# Mutating a nanobody against a Roseofilum nucleotidyltransferase

The target is a nucleotidyltransferase from Roseofilum.

Target sequence: MSSILAHRETIKTYGVRSFGVFGSFQRGEADDESDVDVFVVFEPEQKTFRNFMDLCFFLEDLFGRRINLVTPESLSPHFGNQILQEVEYVCLT

Starting nanobody, numbered sequentially along the chain: EVQLVESGGGLVQAGESLRLSCAASGSSISRYNAGWYRQPPGKQREGVAAILRSGEINYAESVKGRFAISKANAKNTVYLQMNSLRPEDTAVYYCKVSRLTRSYWGQGTQVTVSS

A model of the two together, with the target as the first chain:
């Protein structure tokens, strides 16, 4: 979380409106093999594959491991609400 | 510092294939995330394909199933195999490598697909 806060201006350059962490990292259950699950909402006009791929590049380097990046559009109807309730958001402003 | 040189572009007919190469010098490509971007005529540069340092690969929806990105560390080169080309794939294609906030771009190679 503190690494994300330290780079919030960089994260915003990719058109990110909201950023949060969930899954095993949010729950403190991560091991050395765990991906980092992140939830991202892009500004509507900034929701492009370019911003998605550039953000993935940055986050994977920042965390030093694989990133599972989830957007509202990729949420499952069956599990989406659980993810949304679990997300720990980072203040980008 | 990394220098990137793209090659393999050209004029082809719709349905044909091309393979783009991005030869790197100055550092090992294995240290960087790599991606292909393109700028269609009169449009902004858009992302096409990504290969992360972890080996994870992502594609833009418009090219999924037709394009394949790969990286040959021994040759210090990133590739983009482009199959079933369409006129809308016409663009200048750029290679980029990045680590955190540092990025390096190639000069671009023109791909023109005629109907």
């Amino acid at each position: 979380m503190s690494s994300i806060l330290a780079h919030r201006e960089t994260i915003k350059t990719y058109g990110v409106r909201s950023f949060g962490v969930f899954g095993s990292f949010q729950r403190g259950e991560a091991d050395d093999e765990s991906d980092v699950d992140v939830f991202v909402v892009f500004e509507p006009e900034q929701k492009t594959f370019r911003n998605f791929m550039d953000l993935c590049f940055f986050l994977e380097d920042l965390f030093g491991r694989r990133i599972n990046l989830v957007t509202p559009e990729s949420l499952s109807p069956h599990f989406g609400n659980q993810i949304l309730q679990e997300v720990e958001y980072v203040c980008l402003t | 510092e990394v220098q990137l040189v793209e090659s393999g572009g050209g004029l082809v007919q719709a349905g044909e294939s091309l393979r783009l190469s991005c030869a790197a010098s100055g550092s090992s490509i294995s240290r960087y995330n790599a991606g292909w971007y393109r700028q269609p005529p009169g449009k902004q540069r858009e992302g096409v394909a990504a290969i992360l340092r972890s080996g994870e690969i992502n594609y833009a929806e418009s090219v999924k199933g037709r394009f394949a990105i790969s990286k040959a560390n021994a040759k210090n080169t990133v590739y983009l195999q482009m199959n079933s080309l369409r006129p809308e794939d016409t663009a200048v294609y750029y290679c980029k490598v990045s680590r955190l906030t540092r990025s390096y771009w190639g000069q671009g190679t023109q791909v023109t697909v005629s109907s």

Every structure and binding outcome here is a computer model's prediction, not a measurement.

## L52->G

Is binding lower or higher after L52->G? Much lower, by prediction. The binder's L52, in CDR2, rests against C56, F57 and E60 on a target helix. Glycine has no side chain to cover that patch, and the model finds no reliable pose, which suggests that bulk matters here. The starting sequence remains the working design.

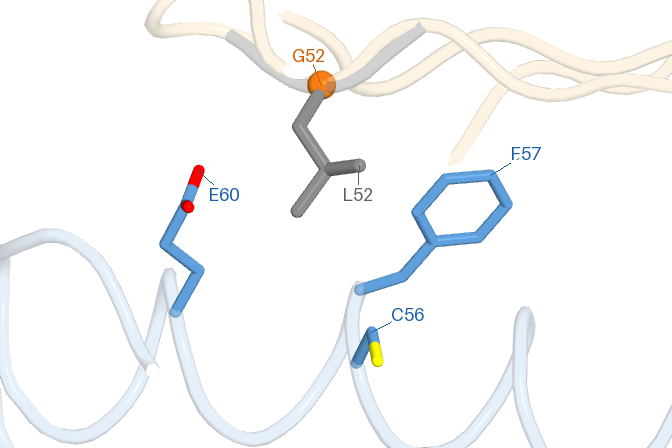
L52->G laid onto the earlier pose near target C56, F57 and E60, with the old side chain gray, the new one orange and the target's residues blue. Each close-up shows one of several predicted models, with close polar atoms joined by dashes; the text goes by what most predictions agree on, which may be fewer bonds.

## A34->I, S54->K and T101->G

Do A34->I, S54->K and T101->G render the binder less effective? Yes, far less in the model, which cannot dock it confidently. In the working design, A34 only grazes target F57, S54 hydrogen-bonds to target E60 and R66, and T101 leans on target F58. Lysine may sit poorly beside an arginine, and glycine gives up packing, but no single mutation can be blamed.

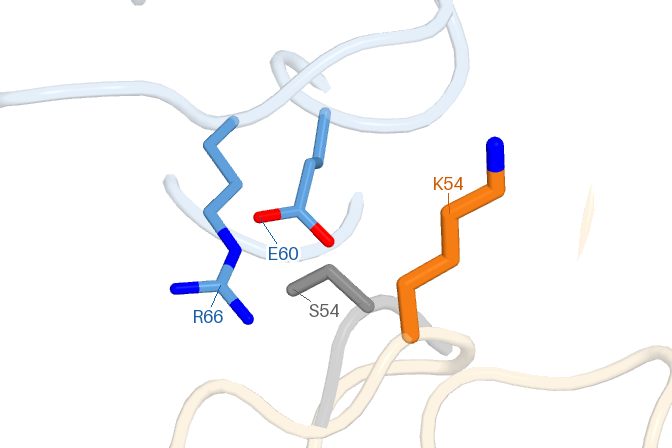
S54->K laid onto the earlier pose, beside target E60 and R66.

## N58->Y

Does N58->Y hurt or help? It helps predicted binding. The CDR2 asparagine lies against target F49 and F52, and tyrosine keeps both contacts while reaching C56. An aromatic ring probably suits this oily patch better than a small amide. The binder's K96 also gains contact with target F57, and its E56 is no longer close to the like-charged target E60. This mutant becomes the working design.

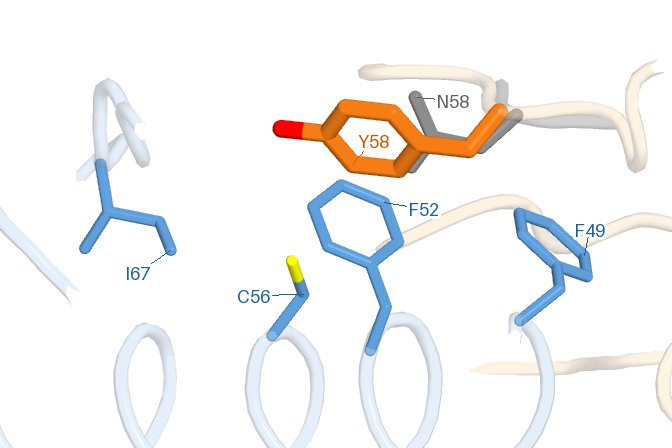
N58->Y with target F49, F52, C56 and I67.

## L100->Y

Does the binder bind better with L100->Y? No, it is predicted to bind about the same. In CDR3, leucine touches target F58 and D61, and its backbone hydrogen-bonds to D61. Tyrosine gives up F58 but adds a bond to the backbone of D61, plausibly an even trade. L100 stays.

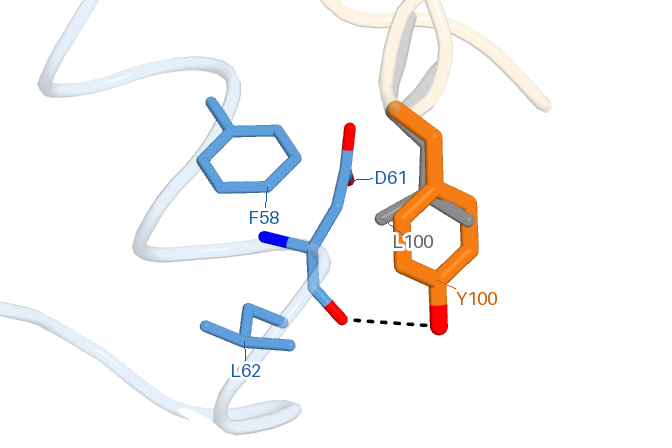
L100->Y with target F58, D61 and L62.

## N33->Y, R53->P and Y58->T

Is binding better after N33->Y, R53->P and Y58->T, or not? It is not: the prediction is far worse, and the pose shifts. In CDR1, N33 hydrogen-bonds to target D61 and the backbone of F57; the larger tyrosine instead lies across M53, C56, F57 and E60 and bonds to the backbone of I67. Proline at binder position 53 touches target R66 but forfeits the salt bridge to D61 and a backbone bond to E60. Threonine at 58 exchanges target C56 for M53. The new contacts apparently cannot replace the old.

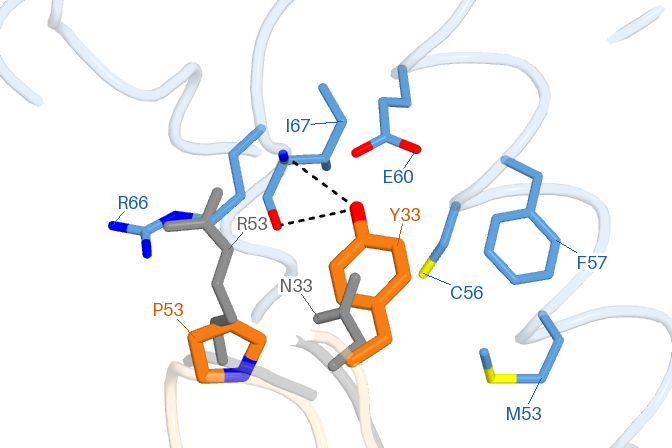
N33->Y and R53->P, with the old binder laid onto the new pose, near target M53, C56, F57, E60, R66 and I67.

## Y58->D

Is binding lower or higher after Y58->D? The model puts it far lower and settles on no dependable pose. Tyrosine covers target F49, F52 and C56. Aspartate is short and charged, and stripping away its water to press it against that nonpolar surface is likely to be costly.

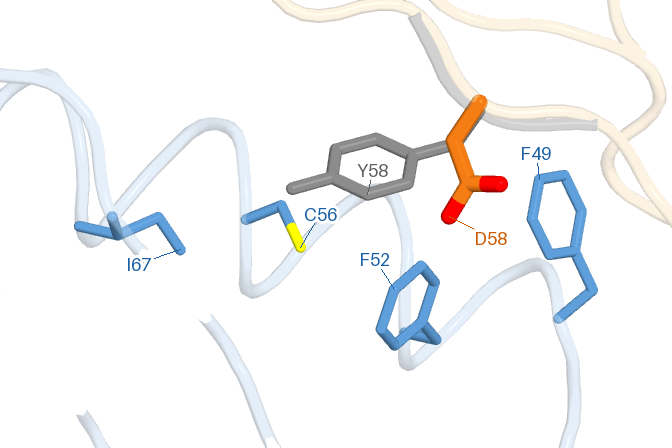
Y58->D laid onto the earlier pose, near target F49, F52, C56 and I67.

## E56->R

Does E56->R render the binder less effective? No, more effective, as computed. The CDR2 glutamate merely brushes target R66. Arginine forms a salt bridge with target D35 and hydrogen-bonds to N68 and the backbone of I67. These gains seem to outweigh its nearness to the positive R66 and the loss of a backbone bond from binder S54 to target E60. R56 joins Y58 in the working design.

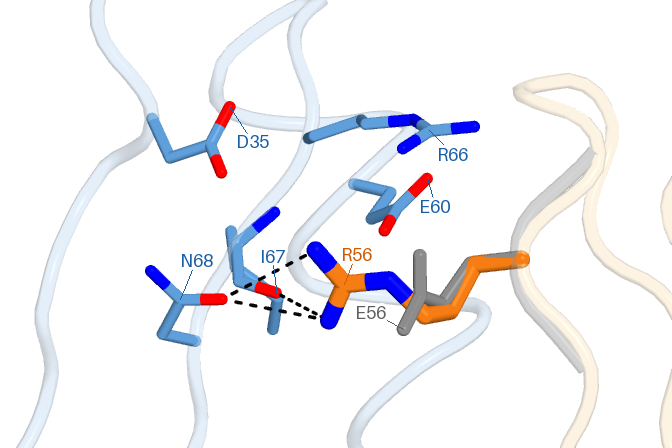
E56->R with target D35, E60, R66, I67 and N68.

## I51->V, R56->L and Y59->T

Do I51->V, R56->L and Y59->T hurt or help? They hurt predicted binding. Binder positions 51 and 59 only skim target F57 and F49, respectively, before and after. Leucine at 56 cannot make arginine's salt bridge or hydrogen bonds, and hardly reaches target E60, R66 and I67. That is the likeliest cause, though this mutant does not isolate it.

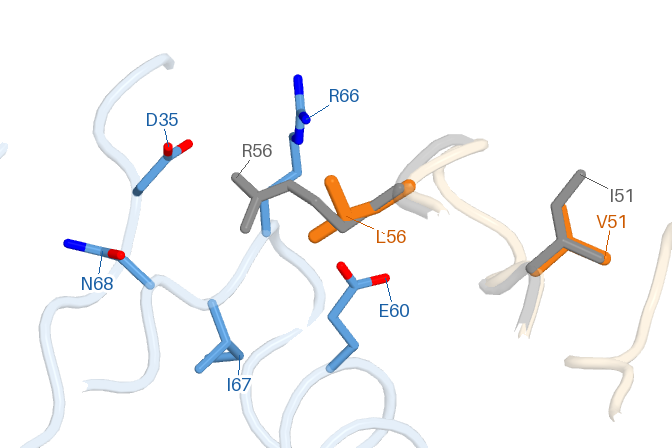
R56->L and I51->V, with target D35, E60, R66, I67 and N68.

## L52->F, Y58->M and R99->Y

Does the binder bind better with L52->F, Y58->M and R99->Y? Yes, the model expects it to. Phenylalanine at binder position 52 covers the same target C56, F57 and E60 as leucine, and methionine at 58 keeps target F49, F52 and C56. In CDR3, tyrosine at 99 replaces a salt bridge to target D61 with packing against it.

The binder also loses hydrogen bonds from N33 to target F57, R45 to target R50, and S54 to target E60. A closer nonpolar fit might compensate, but the contacts do not explain the gain or single out a mutation. All three enter the working design.

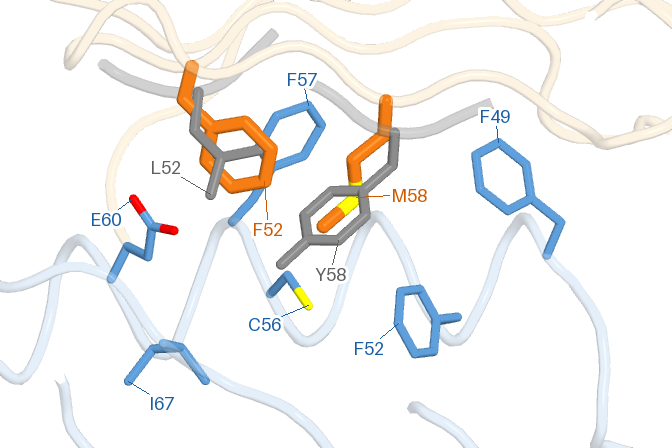
Y58->M and L52->F, with target F49, F52, C56, F57, E60 and I67.

## A50->S, F52->W and Y59->F

Is binding better after A50->S, F52->W and Y59->F, or not? No, it is modelled as much worse. Each position keeps its target neighbors: M53 and F57 for 50, C56, F57 and E60 for 52, and faintly F49 for 59. However, binder M58 loses target C56, and T101 loses F58. Tryptophan may be too large, or serine too polar, but their effects cannot be separated.

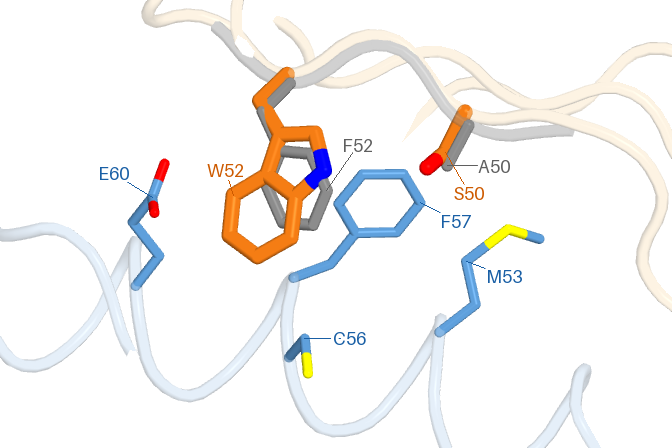
F52->W and A50->S, with target M53, C56, F57 and E60.

## Y59->M

Is binding lower or higher after Y59->M? Neither; the prediction is essentially unchanged. Both side chains make only glancing contact with target F49, so this CDR2 position probably contributes little. The binder's R45 comes near the like-charged target R50 without evident cost. Y59 stays.

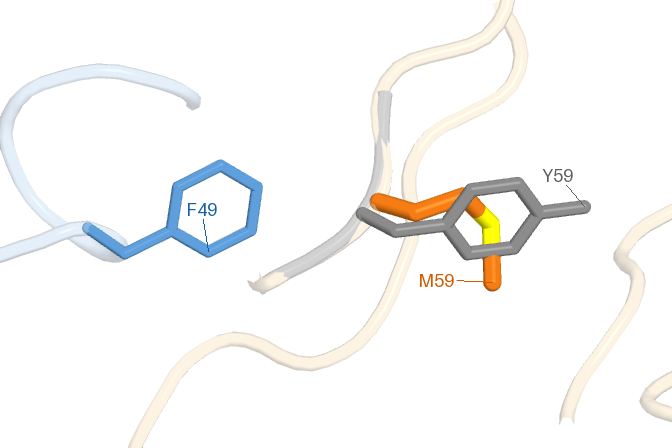
Y59->M beside target F49.

## Y59->R

Does Y59->R render the binder less effective? No, it is computed to be about equally effective. Arginine, like tyrosine, scarcely meets target F49. That even a charge is tolerated suggests the side chain lies outside the packed interface. The working design is unchanged.

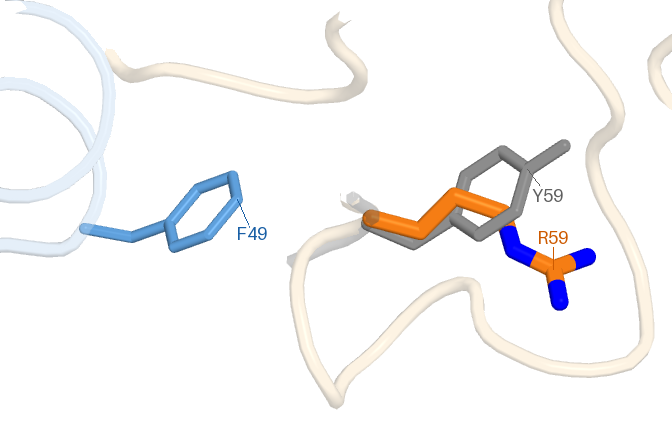
Y59->R beside target F49.

## A50->N

Does A50->N hurt or help? It hurts badly in the prediction. The CDR2 alanine sits against target M53 and F57, and asparagine puts a larger, polar group against those same nonpolar residues. In the binder's framework, Y37 stops packing against target D54, although R45 regains its backbone bond to target R50. The space seems to suit something small and nonpolar.

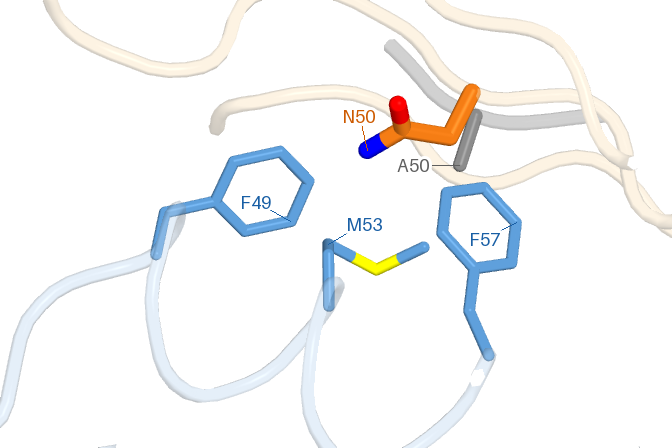
A50->N with target F49, M53 and F57.

## G35->L

Does the binder bind better with G35->L? No, predicted binding is far worse. Glycine, in CDR1, makes only slight contact with target M53 and F57. Leucine does press on F57, but binder Y37 loses its packing on target M53 and D54, and binder M58 loses F49. The added side chain probably acts as a wedge, holding the helix away.

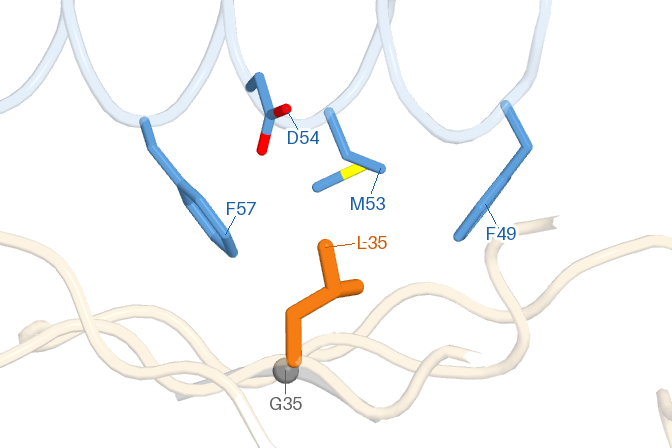
G35->L with target F49, M53, D54 and F57.

## F52->M, Y59->F and T101->P

Is binding better after F52->M, Y59->F and T101->P, or not? It is not; the model makes it much worse. Methionine still meets target C56, F57 and E60, and position 59 stays marginal beside target F49. Proline loses threonine's contact with target F58 and may distort CDR3. Hydrogen bonds from binder N33, R45 and S54 return without rescuing the mutant, and the cause remains unassigned.

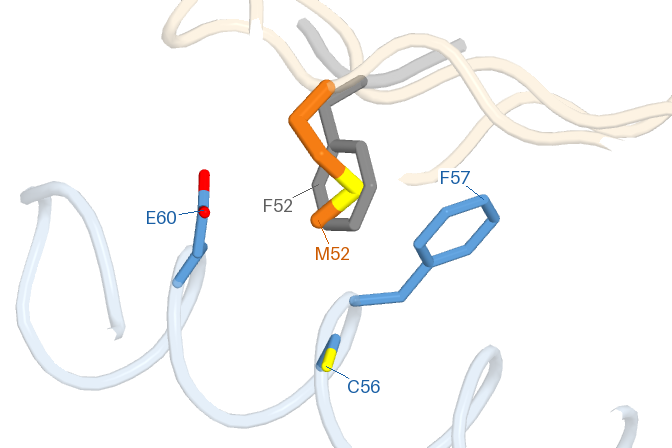
F52->M with target C56, F57 and E60.

## N33->T

Is binding lower or higher after N33->T? Far lower, as modelled. Threonine keeps asparagine's contact with target F57 but loses the hydrogen bond to D61, presumably because its hydroxyl cannot reach as far as the amide. Binder R45 recovers its backbone bond to target R50, which appears to be no substitute.

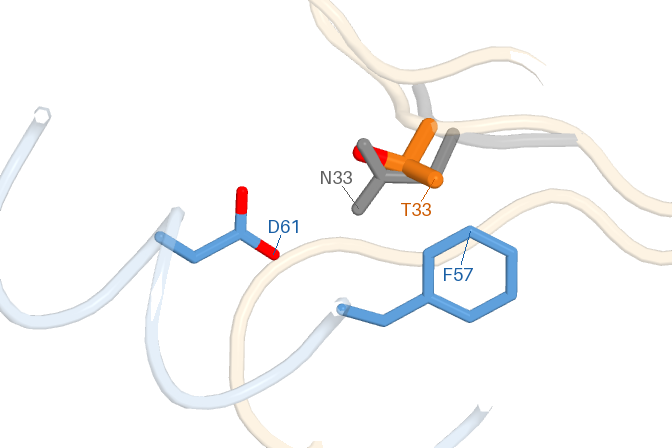
N33->T with target F57 and D61.

## Y99->K

Does Y99->K render the binder less effective? No, its predicted binding is about equal. Tyrosine lies against target D61, whereas lysine hardly reaches it and forms no salt bridge despite its opposite charge. The ring's contact therefore seems dispensable. The working design keeps Y99.

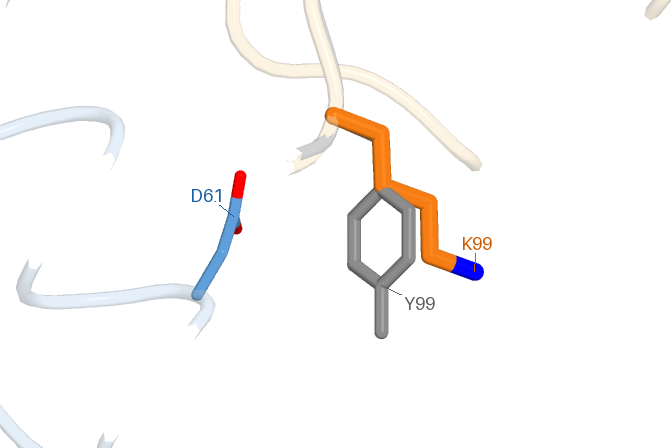
Y99->K beside target D61.

## N33->Q, G35->V and R53->S

Do N33->Q, G35->V and R53->S hurt or help? They hurt predicted binding severely, leaving no trustworthy pose. Glutamine lengthens the side chain that hydrogen-bonds to target D61, valine adds bulk near target M53 and F57, and serine cannot make arginine's salt bridge to D61. The first two echo the single mutants at those positions, but any of the three could contribute.

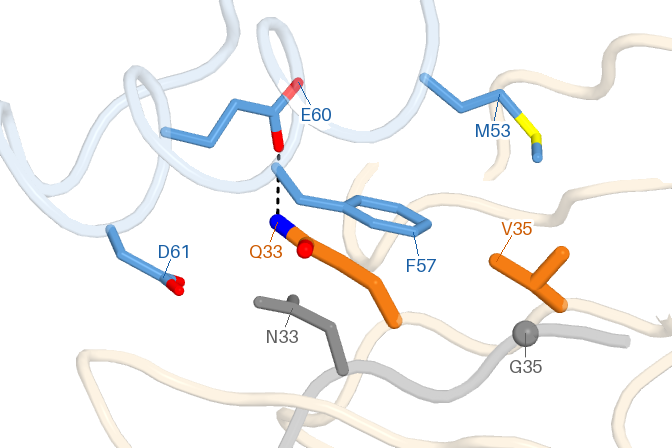
N33->Q and G35->V, with target M53, F57, E60 and D61.

## What the target wants from a binder

The best design carries L52->F, E56->R, N58->M and R99->Y. It is predicted to bind far better than the start, with a confidently modelled interface.

Its sequence: EVQLVESGGGLVQAGESLRLSCAASGSSISRYNAGWYRQPPGKQREGVAAIFRSGRIMYAESVKGRFAISKANAKNTVYLQMNSLRPEDTAVYYCKVSYLTRSYWGQGTQVTVSS

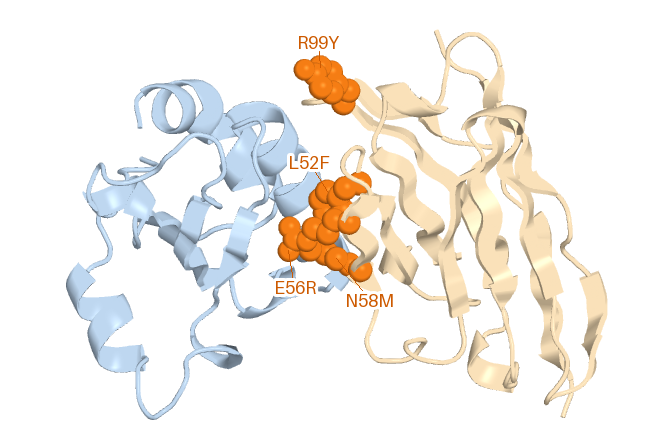
The whole final complex, with the target pale blue, the binder pale orange and the side chains that differ from the start as orange spheres.

The predictions favor nonpolar cover for the target's helical face at F49, F52, M53, C56 and F57. Binder position 52 does well with leucine or phenylalanine, and 58 with tyrosine or methionine. Beside them, small residues are favored: glycine at 35 and alanine at 50.

Around that patch, the predictions favor well-placed polar partners. Binder N33 hydrogen-bonds to target D61, while R53 forms a salt bridge with it. Arginine is favored at binder position 56, where it bonds to the backbone of target I67 and pairs with an acid, initially D35 and in the best design E60. Binder Y37 and K96 engage target D54, and L100 and T101 cover F58, though of these only L100 is tested alone. Binder positions 59, 99 and 100 tolerate the single substitutions tried.

The predictions argue against removing the side chain at binder position 52, placing a negative charge at 58, adding bulk at 35, putting a larger polar group at 50, or losing the hydrogen bond from 33 to target D61.